# Substitutions at a nanobody interface with a TfoX/Sxy regulator

The surface covered by the starting nanobody was a patch of strands and loops, where aromatic and aliphatic side chains lay beside several lysines. It belonged to a TfoX/Sxy family transcriptional regulator of competence genes from Microbacteriaceae. All structures and changes in binding described here were computed, and none was measured.

Target sequence: MSTSPGTVQFIEDQLGTLAIRTAAMFGEYGIYCDEKIVGLICDDTLFIKPSDAAAELFARTEPAPPYPGAKLYRRVPGEALEDREWLQEAVQATADALPTPPPKKPRTPRGAA

Starting nanobody: QVQLQESGGGLVQAGGSLRLSCTASGRTEDLIAMGWFRQAPGKEREFVATVYTSGGPADYADSVKGRFTISRDNAKNTVYLQMNSLKPEDTAVYYCAALVEDEDDDDEFEAYWGQGTQVTVSS

The two are predicted to dock like this:
Amino acid sequence: MSTSPGTVQFIEDQLGTLAIRTAAMFGEYGIYCDEKIVGLICDDTLFIKPSDAAAELFARTEPAPPYPGAKLYRRVPGEALEDREWLQEAVQATADALPTPPPKKPRTPRGAA
Amino acid sequence: QVQLQESGGGLVQAGGSLRLSCTASGRTEDLIAMGWFRQAPGKEREFVATVYTSGGPADYADSVKGRFTISRDNAKNTVYLQMNSLKPEDTAVYYCAALVEDEDDDDEFEAYWGQGTQVTVSS
Repeated sequence: MSTSPGTVQFIEDQLGTLAIRTAAMFGEYGIYCDEKIVGLICDDTLFIKPSDAAAELFARTEPAPPYPGAKLYRRVPGEALEDREWLQEAVQATADALPTPPPKKPRTPRGAA
Repeated sequence: QVQLQESGGGLVQAGGSLRLSCTASGRTEDLIAMGWFRQAPGKEREFVATVYTSGGPADYADSVKGRFTISRDNAKNTVYLQMNSLKPEDTAVYYCAALVEDEDDDDEFEAYWGQGTQVTVSS
């Protein structure tokens, strides 16, 4: 189970208008929008966190665990991944539905609006 | 919060075999995966193999498929790497790694690393 750097770059390029950050972890990647973790990239596949707010957008996705034993995320099929407008809408809606993260050492300053 | 202890490295001739082991201790109830990475001098650390605590198939780097086998002893929180048909390019420090779910949650993950064990394959 690993994700190639090329897959990560493709996903970042598709989301280029959003405030996206990826972070490598144990051969896979976390993907952040507005500094909120919105999903995982595992085995060259994007999985977006489920939310009620983005439920209509998730019609094109399937429930699946990103790795064995994980809770269900929304697996993004290749054709949806190539739909730039849909992907950006789905990722931004997911970030908007997540709570503001607590202050973190030393990468995220506290309290700014 | 997780400590990893590797063993089994050493010097071996090309074509030979070694078996590495790694035992996790500490707060192991949140372990998701254990695996192996390696780093040759002057190179970036690279993925070798991983296995999940909940089961499922092991995953391998293309460079070791068919030669290396990772296995897990669930009762001991121990993973093994059986390295067969070793080549000089397998020479590296091998690091055991463990992936745990972050206690601060939101599905964040944290990796823990062993100190490494040297594997040297002579031609």

Residues were numbered sequentially along each chain, without an antibody numbering scheme. Each variant was compared with the baseline, the best design up to that point, and its substitutions were carried forward only if it became the new baseline.

## The pocket around target F26 and the contact with target K49

The first variant changed A to D at position 33, in CDR1, where the alanine had rested against target F26. The substitution was predicted to weaken binding. No reliable bound arrangement emerged, but a charged carboxylate would probably be costly to bury beside a phenyl ring.

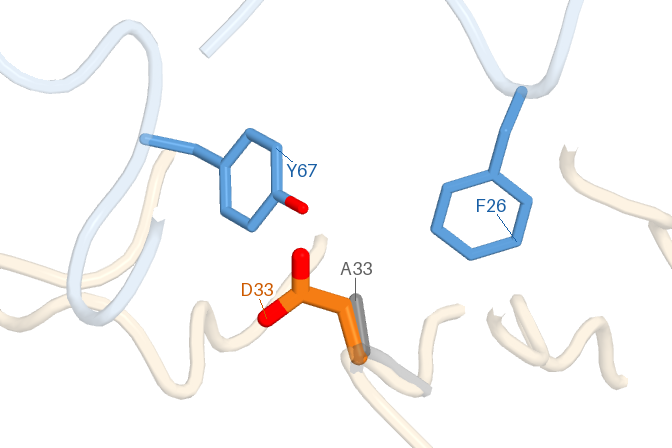
A to D at position 33, laid onto the earlier pose near target F26 and Y67, with the old side chain gray, the new one orange and target residues blue. The close-ups each come from a single predicted structure, whose polar contacts are dashed; the discussion ignores those that don't recur across predictions.

Two CDR3 substitutions followed, A to S at position 98 and D to K at position 106. The alanine had grazed target F26, and the aspartate's backbone had hydrogen-bonded to target K49. Predicted binding was essentially unchanged, and the baseline stood. S98 still grazed the ring, while K106 had no lasting partner, suggesting that the backbone bond contributed little.

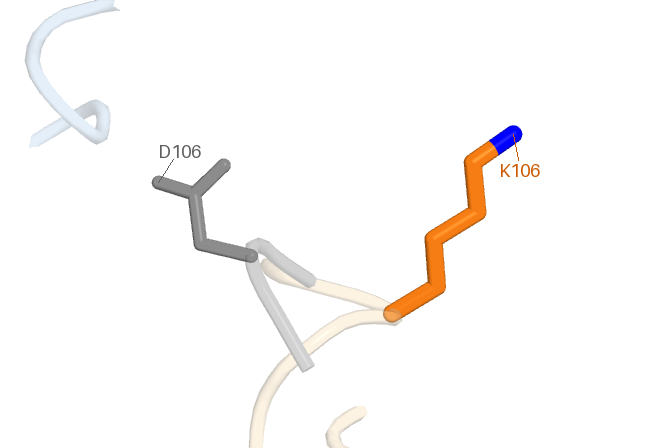
D to K at position 106, with the old binder laid onto the new pose.

The next variant combined I to M at position 32, A to W at position 33, G to I at position 35 and D to L at position 59. I32 had contacted target Y67, A33 and more faintly G35 had met target F26, and D59 had hydrogen-bonded to the backbone of target M1. The modelled interface deteriorated, and the nanobody could not be placed with confidence. Larger residues may have crowded the pocket, although no single substitution could be blamed.

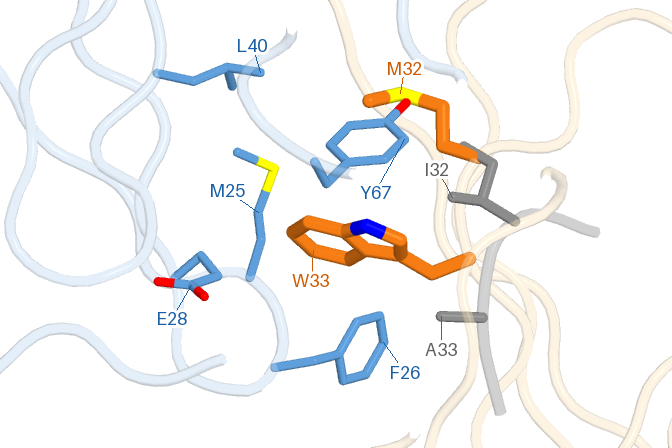
A to W at position 33 and I to M at position 32, with target M25, F26 and Y67.

T to W at position 53 was paired with D to N at position 106. The CDR2 threonine had no stable target contact, while the aspartate made the backbone bond to target K49. This pair was predicted to strengthen binding and entered the baseline. N106 kept the bond, W53 found no steady partner, and the pose shifted, with binder S54 losing its hydrogen bond to the backbone of target G69. These contacts did not explain the gain.

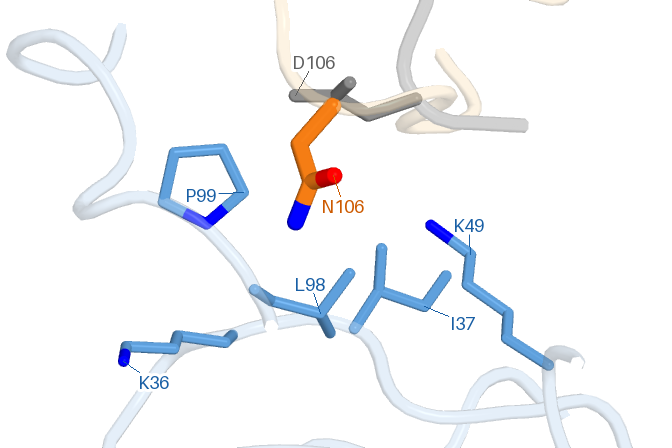
D to N at position 106, with target K36, I37 and K49.

## CDR2 and the charged stretch of CDR3

One variant carried T to V at position 50, Y to S at position 52, G to T at position 56 and E to Q at position 110. T50 had lain against target F26 and Y52 against target Y67 and P68; G56 had brushed that proline, and E110 had no regular partner. The modelled interface deteriorated sharply, leaving no dependable pose. Loss of the tyrosine ring was a plausible cause, though it was not isolated here.

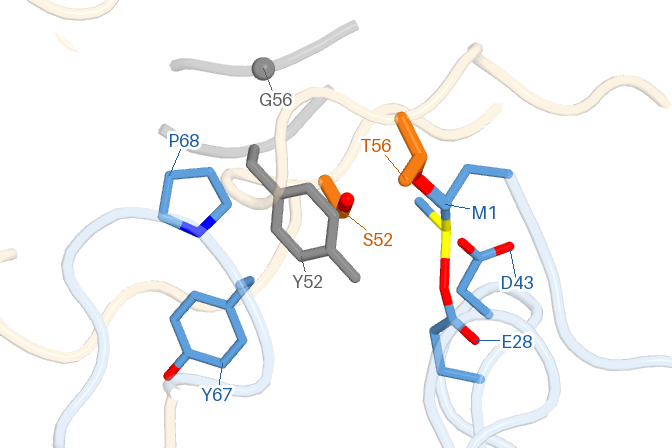
Y to S at position 52 and G to T at position 56, with target M1, Y67 and P68.

Next came P to V at position 57, D to R at position 105, N to S at position 106 and A to D at position 111. P57 and D105 had lacked steady contacts, N106 had bonded to target K49, and A111 had skimmed target F26. The modelled interface improved, and all four substitutions were carried forward.

In a shifted pose, V57 met target P68, while R105 lay along target P101, P102 and K104 and hydrogen-bonded to the backbone of target P102. S106 and D111 made only glancing contacts. Binder D104 gained a salt bridge to target K105 and binder D59 bonded to the backbone of target M1, whereas binder E101 lost a bridge to target K71 and binder F109 left target I37. The new hold on the target's tail, rich in proline and lysine, probably helped, but the credit belonged to the group.

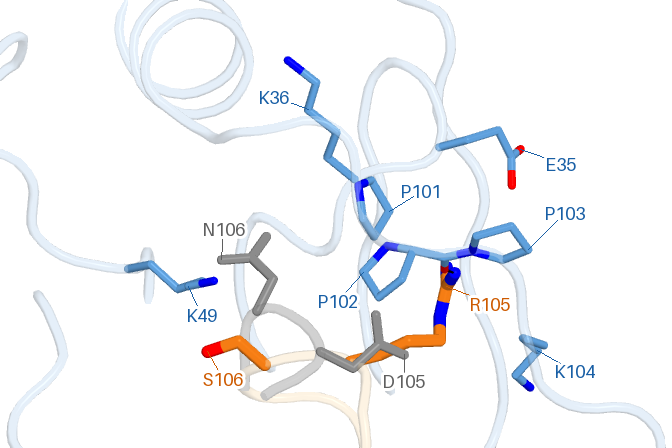
D to R at position 105 and N to S at position 106, with target K49, P101, P102 and K104.

Y to L at position 52 replaced only the ring that sat against target Y67 and P68. Binding was predicted to weaken greatly, and no trustworthy pose was obtained. Hydrophobicity alone seemed insufficient, perhaps because a flat aromatic face fits against proline and tyrosine rings better than a branched chain does.

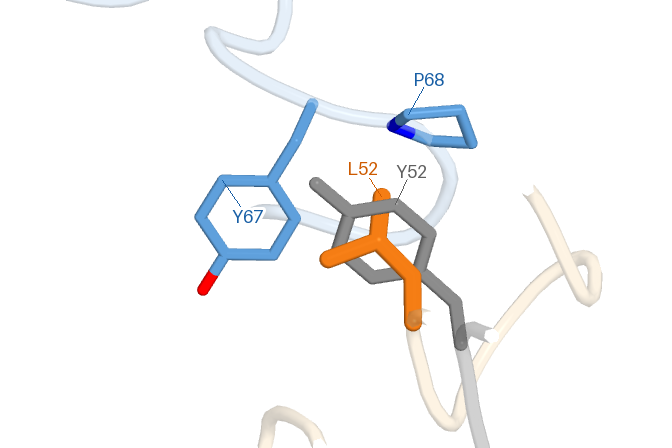
Y to L at position 52, with target Y67 and P68.

## CDR3 beside the target's tail and Y32

Another variant joined L to I at position 31, R to Y at position 105, E to D at position 108 and E to Y at position 110. L31 and E110 had no consistent contacts, R105 had held the tail, and E108 had touched target Y32 and I37, hydrogen-bonding to the tyrosine. The combination was predicted to weaken binding. In the altered pose, D108 preserved its predecessor's contacts, but Y105 retained only target P102, and binder D104 lost its bridge to target K105. I31 stayed free and Y110 only brushed the tail. A looser hold on that segment was a possible explanation.

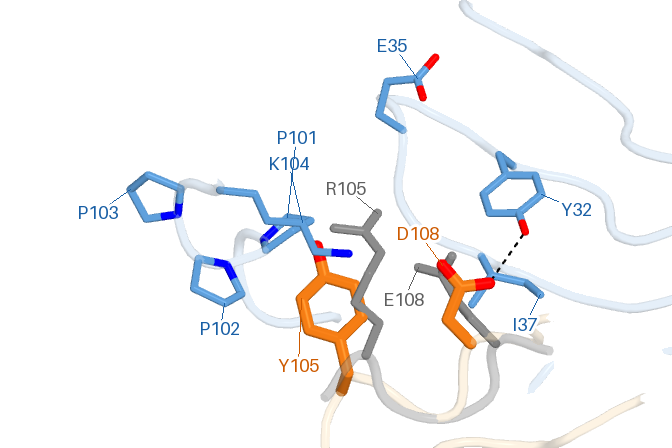
R to Y at position 105 and E to D at position 108, with target Y32, I37 and P102.

R to Y at position 105 was then made alone, replacing the arginine that ran along target P101, P102 and K104. The modelled interface deteriorated markedly. Y105 kept those contacts, including the backbone hydrogen bond, but binder E108 lost its bond to target Y32. That loss, or removal of a positive charge from an acidic loop, may have mattered. The milder result of the preceding variant suggested that its other substitutions had partly compensated.

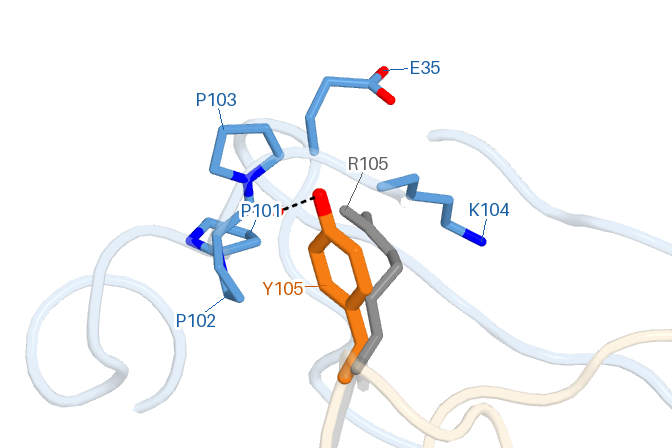
R to Y at position 105, with target E35, P101, P102 and K104.

E to M at position 108 exchanged the glutamate that contacted target Y32 and I37 for a nonpolar chain. A large weakening of binding was predicted. M108 lay against target I37 and P101 with no bond to target Y32, and in the shifted pose binder R105 lost contact with that proline. Nonpolar packing apparently could not replace a carboxylate accepting a hydrogen bond from the tyrosine hydroxyl.

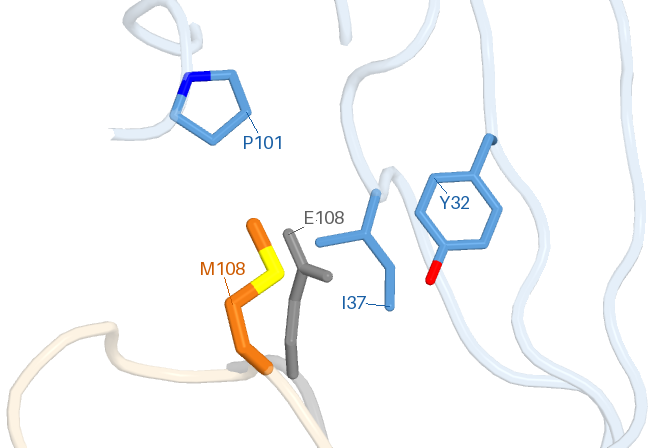
E to M at position 108, with target Y32, I37 and P101.

D to E at position 104 lengthened the side chain that formed a salt bridge with target K105. Predicted binding held steady, so the baseline kept its aspartate. E104 maintained the bridge, and binder E110 gained contact with target R107. The flexible lysine seemed able to accommodate either acid.

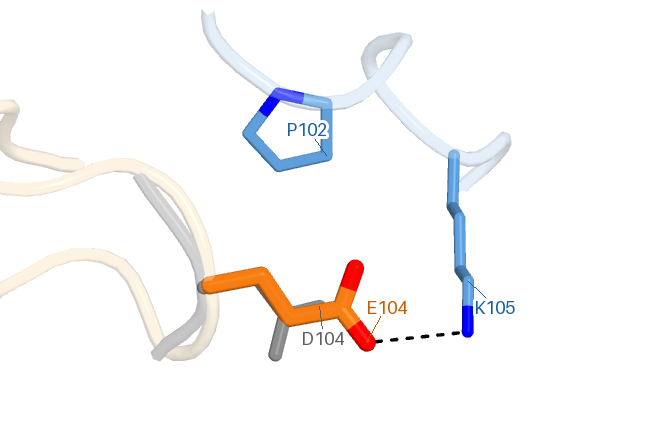
D to E at position 104, with target P102 and K105.

## The hydrophobic patch at target M25, F26 and Y67

I to L at position 32 was combined with A to I at position 97, F to L at position 109 and D to T at position 111. I32 had met target Y67, A97 had met target F26, and F109 had spanned target M25, L40 and Y67. D111 had lightly touched target A24, M25 and F26. The modelled interface deteriorated severely, with no credible placement of the nanobody. Crowding at position 97 or loss of the ring at position 109 could have contributed.

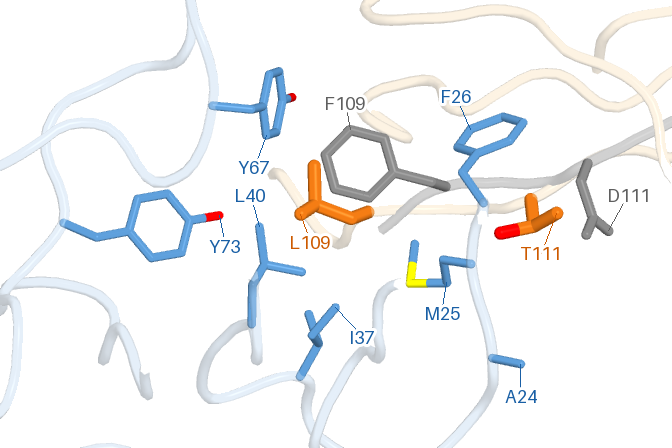
F to L at position 109 and D to T at position 111, with target M25, F26, L40 and Y67.

L to Y at position 99 accompanied E to L at position 108. The leucine had flanked target F26, and the glutamate had engaged target Y32 and I37. Together they were predicted to weaken binding substantially, and the pose was unresolved. Leucine at position 108 could not accept a hydrogen bond, in line with the methionine result, although the larger residue at position 99 might also have interfered.

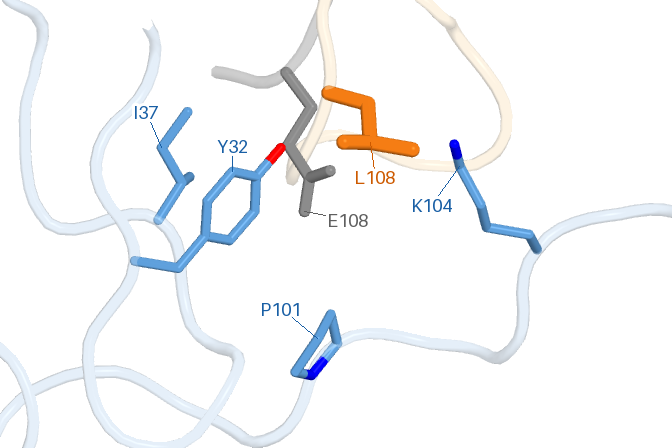
E to L at position 108, laid onto the earlier pose near target Y32 and I37.

A to L at position 98 enlarged a residue in marginal contact with target F26. The substitution was predicted to strengthen binding greatly and joined the baseline. L98 itself still scarcely reached the ring, but binder D111 now packed against target M25. This small difference did not readily account for so large a gain; leucine may have acted indirectly by supporting the conformation of CDR3.

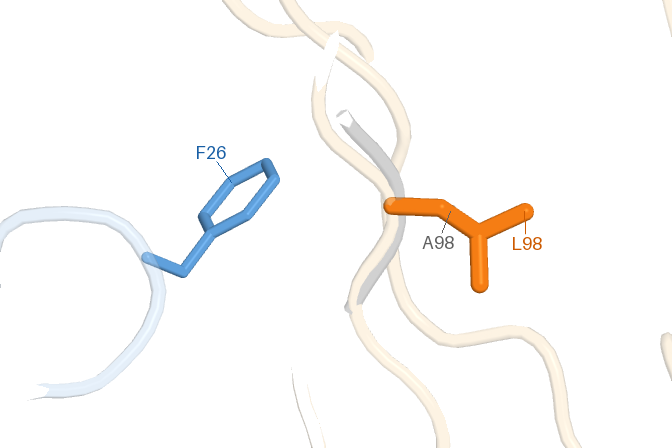
A to L at position 98, with target F26.

The following variant contained A to S at position 33, D to E at position 104, F to L at position 109 and Y to F at position 112. A33 had contacted target F26, D104 target K105, and Y112 target R107, while F109 had covered target M25, L40 and Y67. The modelled interface deteriorated considerably. S33 and E104 kept their partners, but L109 no longer reached target Y67, F112 left target R107 and only grazed target R110, and binder F37 lost target G27. Because the change at position 104 had been neutral earlier, the other substitutions were the likelier causes.

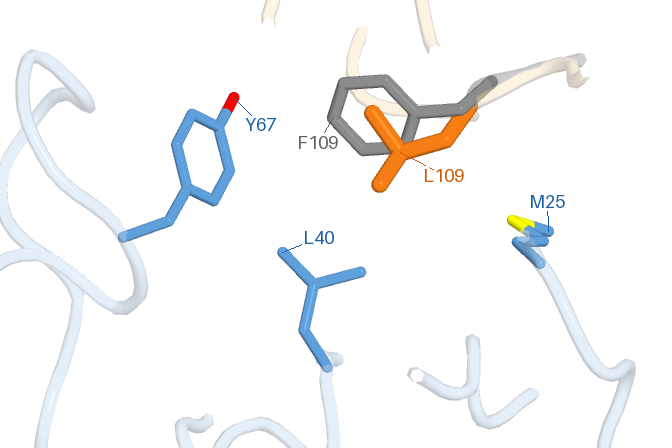
F to L at position 109, with target M25, L40 and Y67.

## The acidic residues of CDR3 and their surroundings

I to R at position 32 was tested with D to T at position 111. I32 had leaned on target Y67. D111 had contacted target M25 and F26, hydrogen-bonding to the latter's backbone and, through its own backbone, to target R107. Binding was predicted to weaken sharply. R32 made only faint contact with the tyrosine, and T111 kept its interactions with target F26 but lost the others. New polar links from binder E110 and Y112 to the tail apparently did not offset the lost packing.

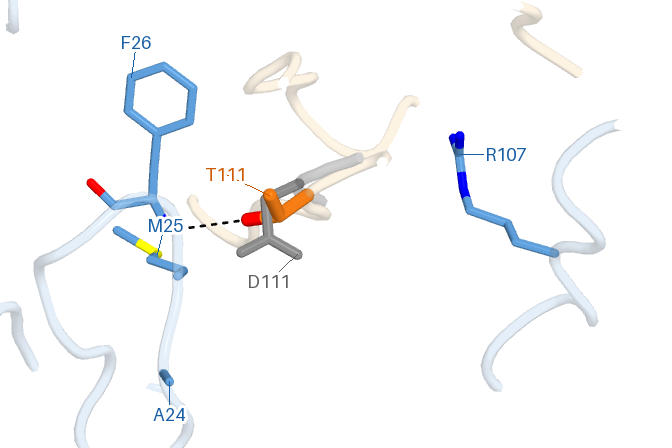
D to T at position 111, with target M25, F26 and R107.

A further variant made the substitutions T to I at position 50, Y to F at position 52, L to Y at position 98 and D to A at position 107. T50 and, marginally, L98 had touched target F26; Y52 had met target Y67 and P68; and D107 had formed salt bridges with target K49 and K71. The modelled interface deteriorated greatly. The first three positions kept their contacts, but A107 could form neither bridge. The pose also moved, separating binder A33, F37 and F47 from target F26, G27 and M1, respectively. Both lost charge pairing and a disturbed pocket were plausible causes.

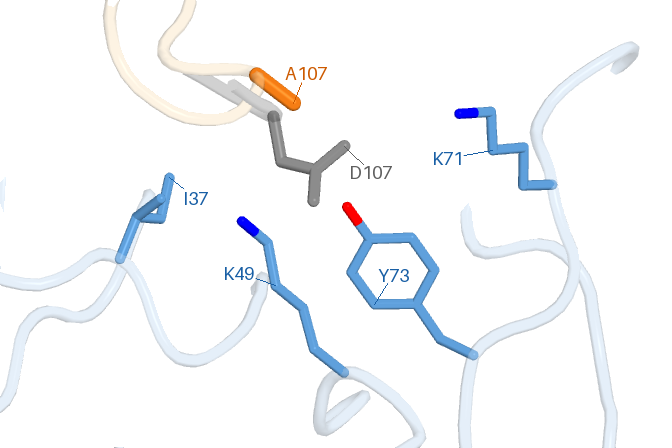
D to A at position 107, with target I37, K49 and K71.

V to I at position 57 came with R to T at position 105, E to D at position 108 and F to L at position 109. V57 had touched target P68, R105 the tail, E108 target Y32 and I37, and F109 target M25, L40 and Y67. This set was predicted to weaken binding by a wide margin. I57 kept its contact, and D108 still bonded to target Y32 while adding a bridge to target K104. However, T105 released the tail, L109 again missed target Y67, and binder D107 lost its bridge to target K49. The shorter side chains probably lacked the necessary reach, although their effects could not be separated.

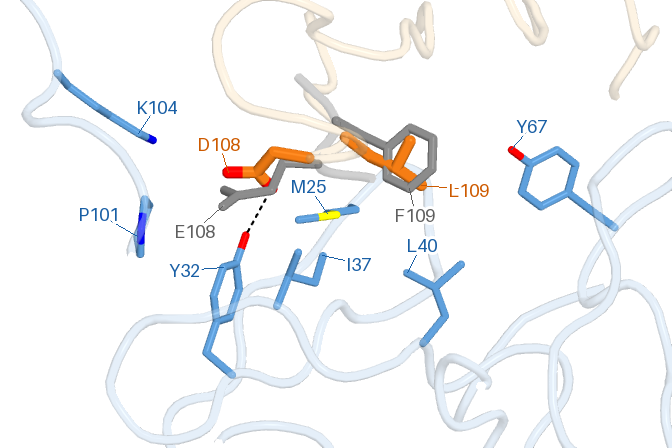
F to L at position 109 and E to D at position 108, with target M25, Y32, L40, Y67 and K104.

## The interface as a whole

The best design overall was the baseline established by A to L at position 98: QVQLQESGGGLVQAGGSLRLSCTASGRTEDLIAMGWFRQAPGKEREFVATVYWSGGVADYADSVKGRFTISRDNAKNTVYLQMNSLKPEDTAVYYCALLVEDEDRSDEFEDYWGQGTQVTVSS

It differed from the start at W53, V57, L98, R105, S106 and D111. Its interface was modelled with confidence, and it was predicted to bind far more strongly than the starting nanobody.

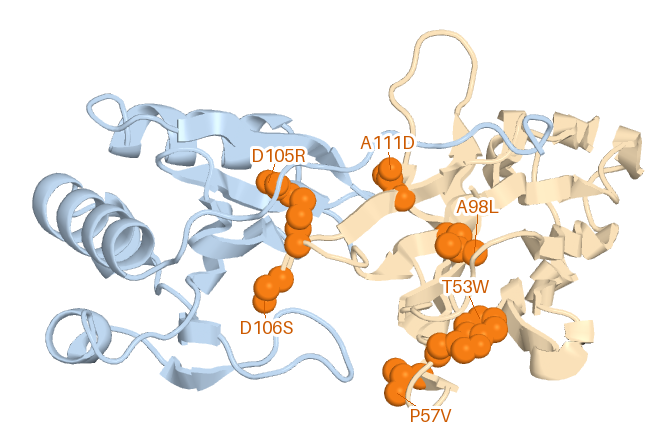
The final complex, with the target pale blue, the binder pale orange and side chains that differ from the start as orange spheres.

The predictions favored a close-fitting, uncharged pocket for target F26, built from binder A33, F37, T50, A97 and L99, with leucine at the adjacent position 98. Beside it, they favored aromatic Y52 against target Y67 and P68, flanked by aliphatic I32 and V57, and aromatic F109 across target M25, L40 and Y67. The evidence for F109 came only from combined substitutions.

Around this core, the preferred binder offered arginine at position 105 to the target's tail and carboxylates at position 108 to target Y32, position 107 to target K49 and K71, and position 104 to target K105, where either acid served. It also kept D111 beside target M25 and F26. Single substitutions argued against aspartate at position 33, leucine at 52, tyrosine at 105 and methionine at 108. With less certainty, the predictions also disfavored bulkier pocket residues, a charge at position 32, removal of the acid at 107 and a smaller side chain at 109.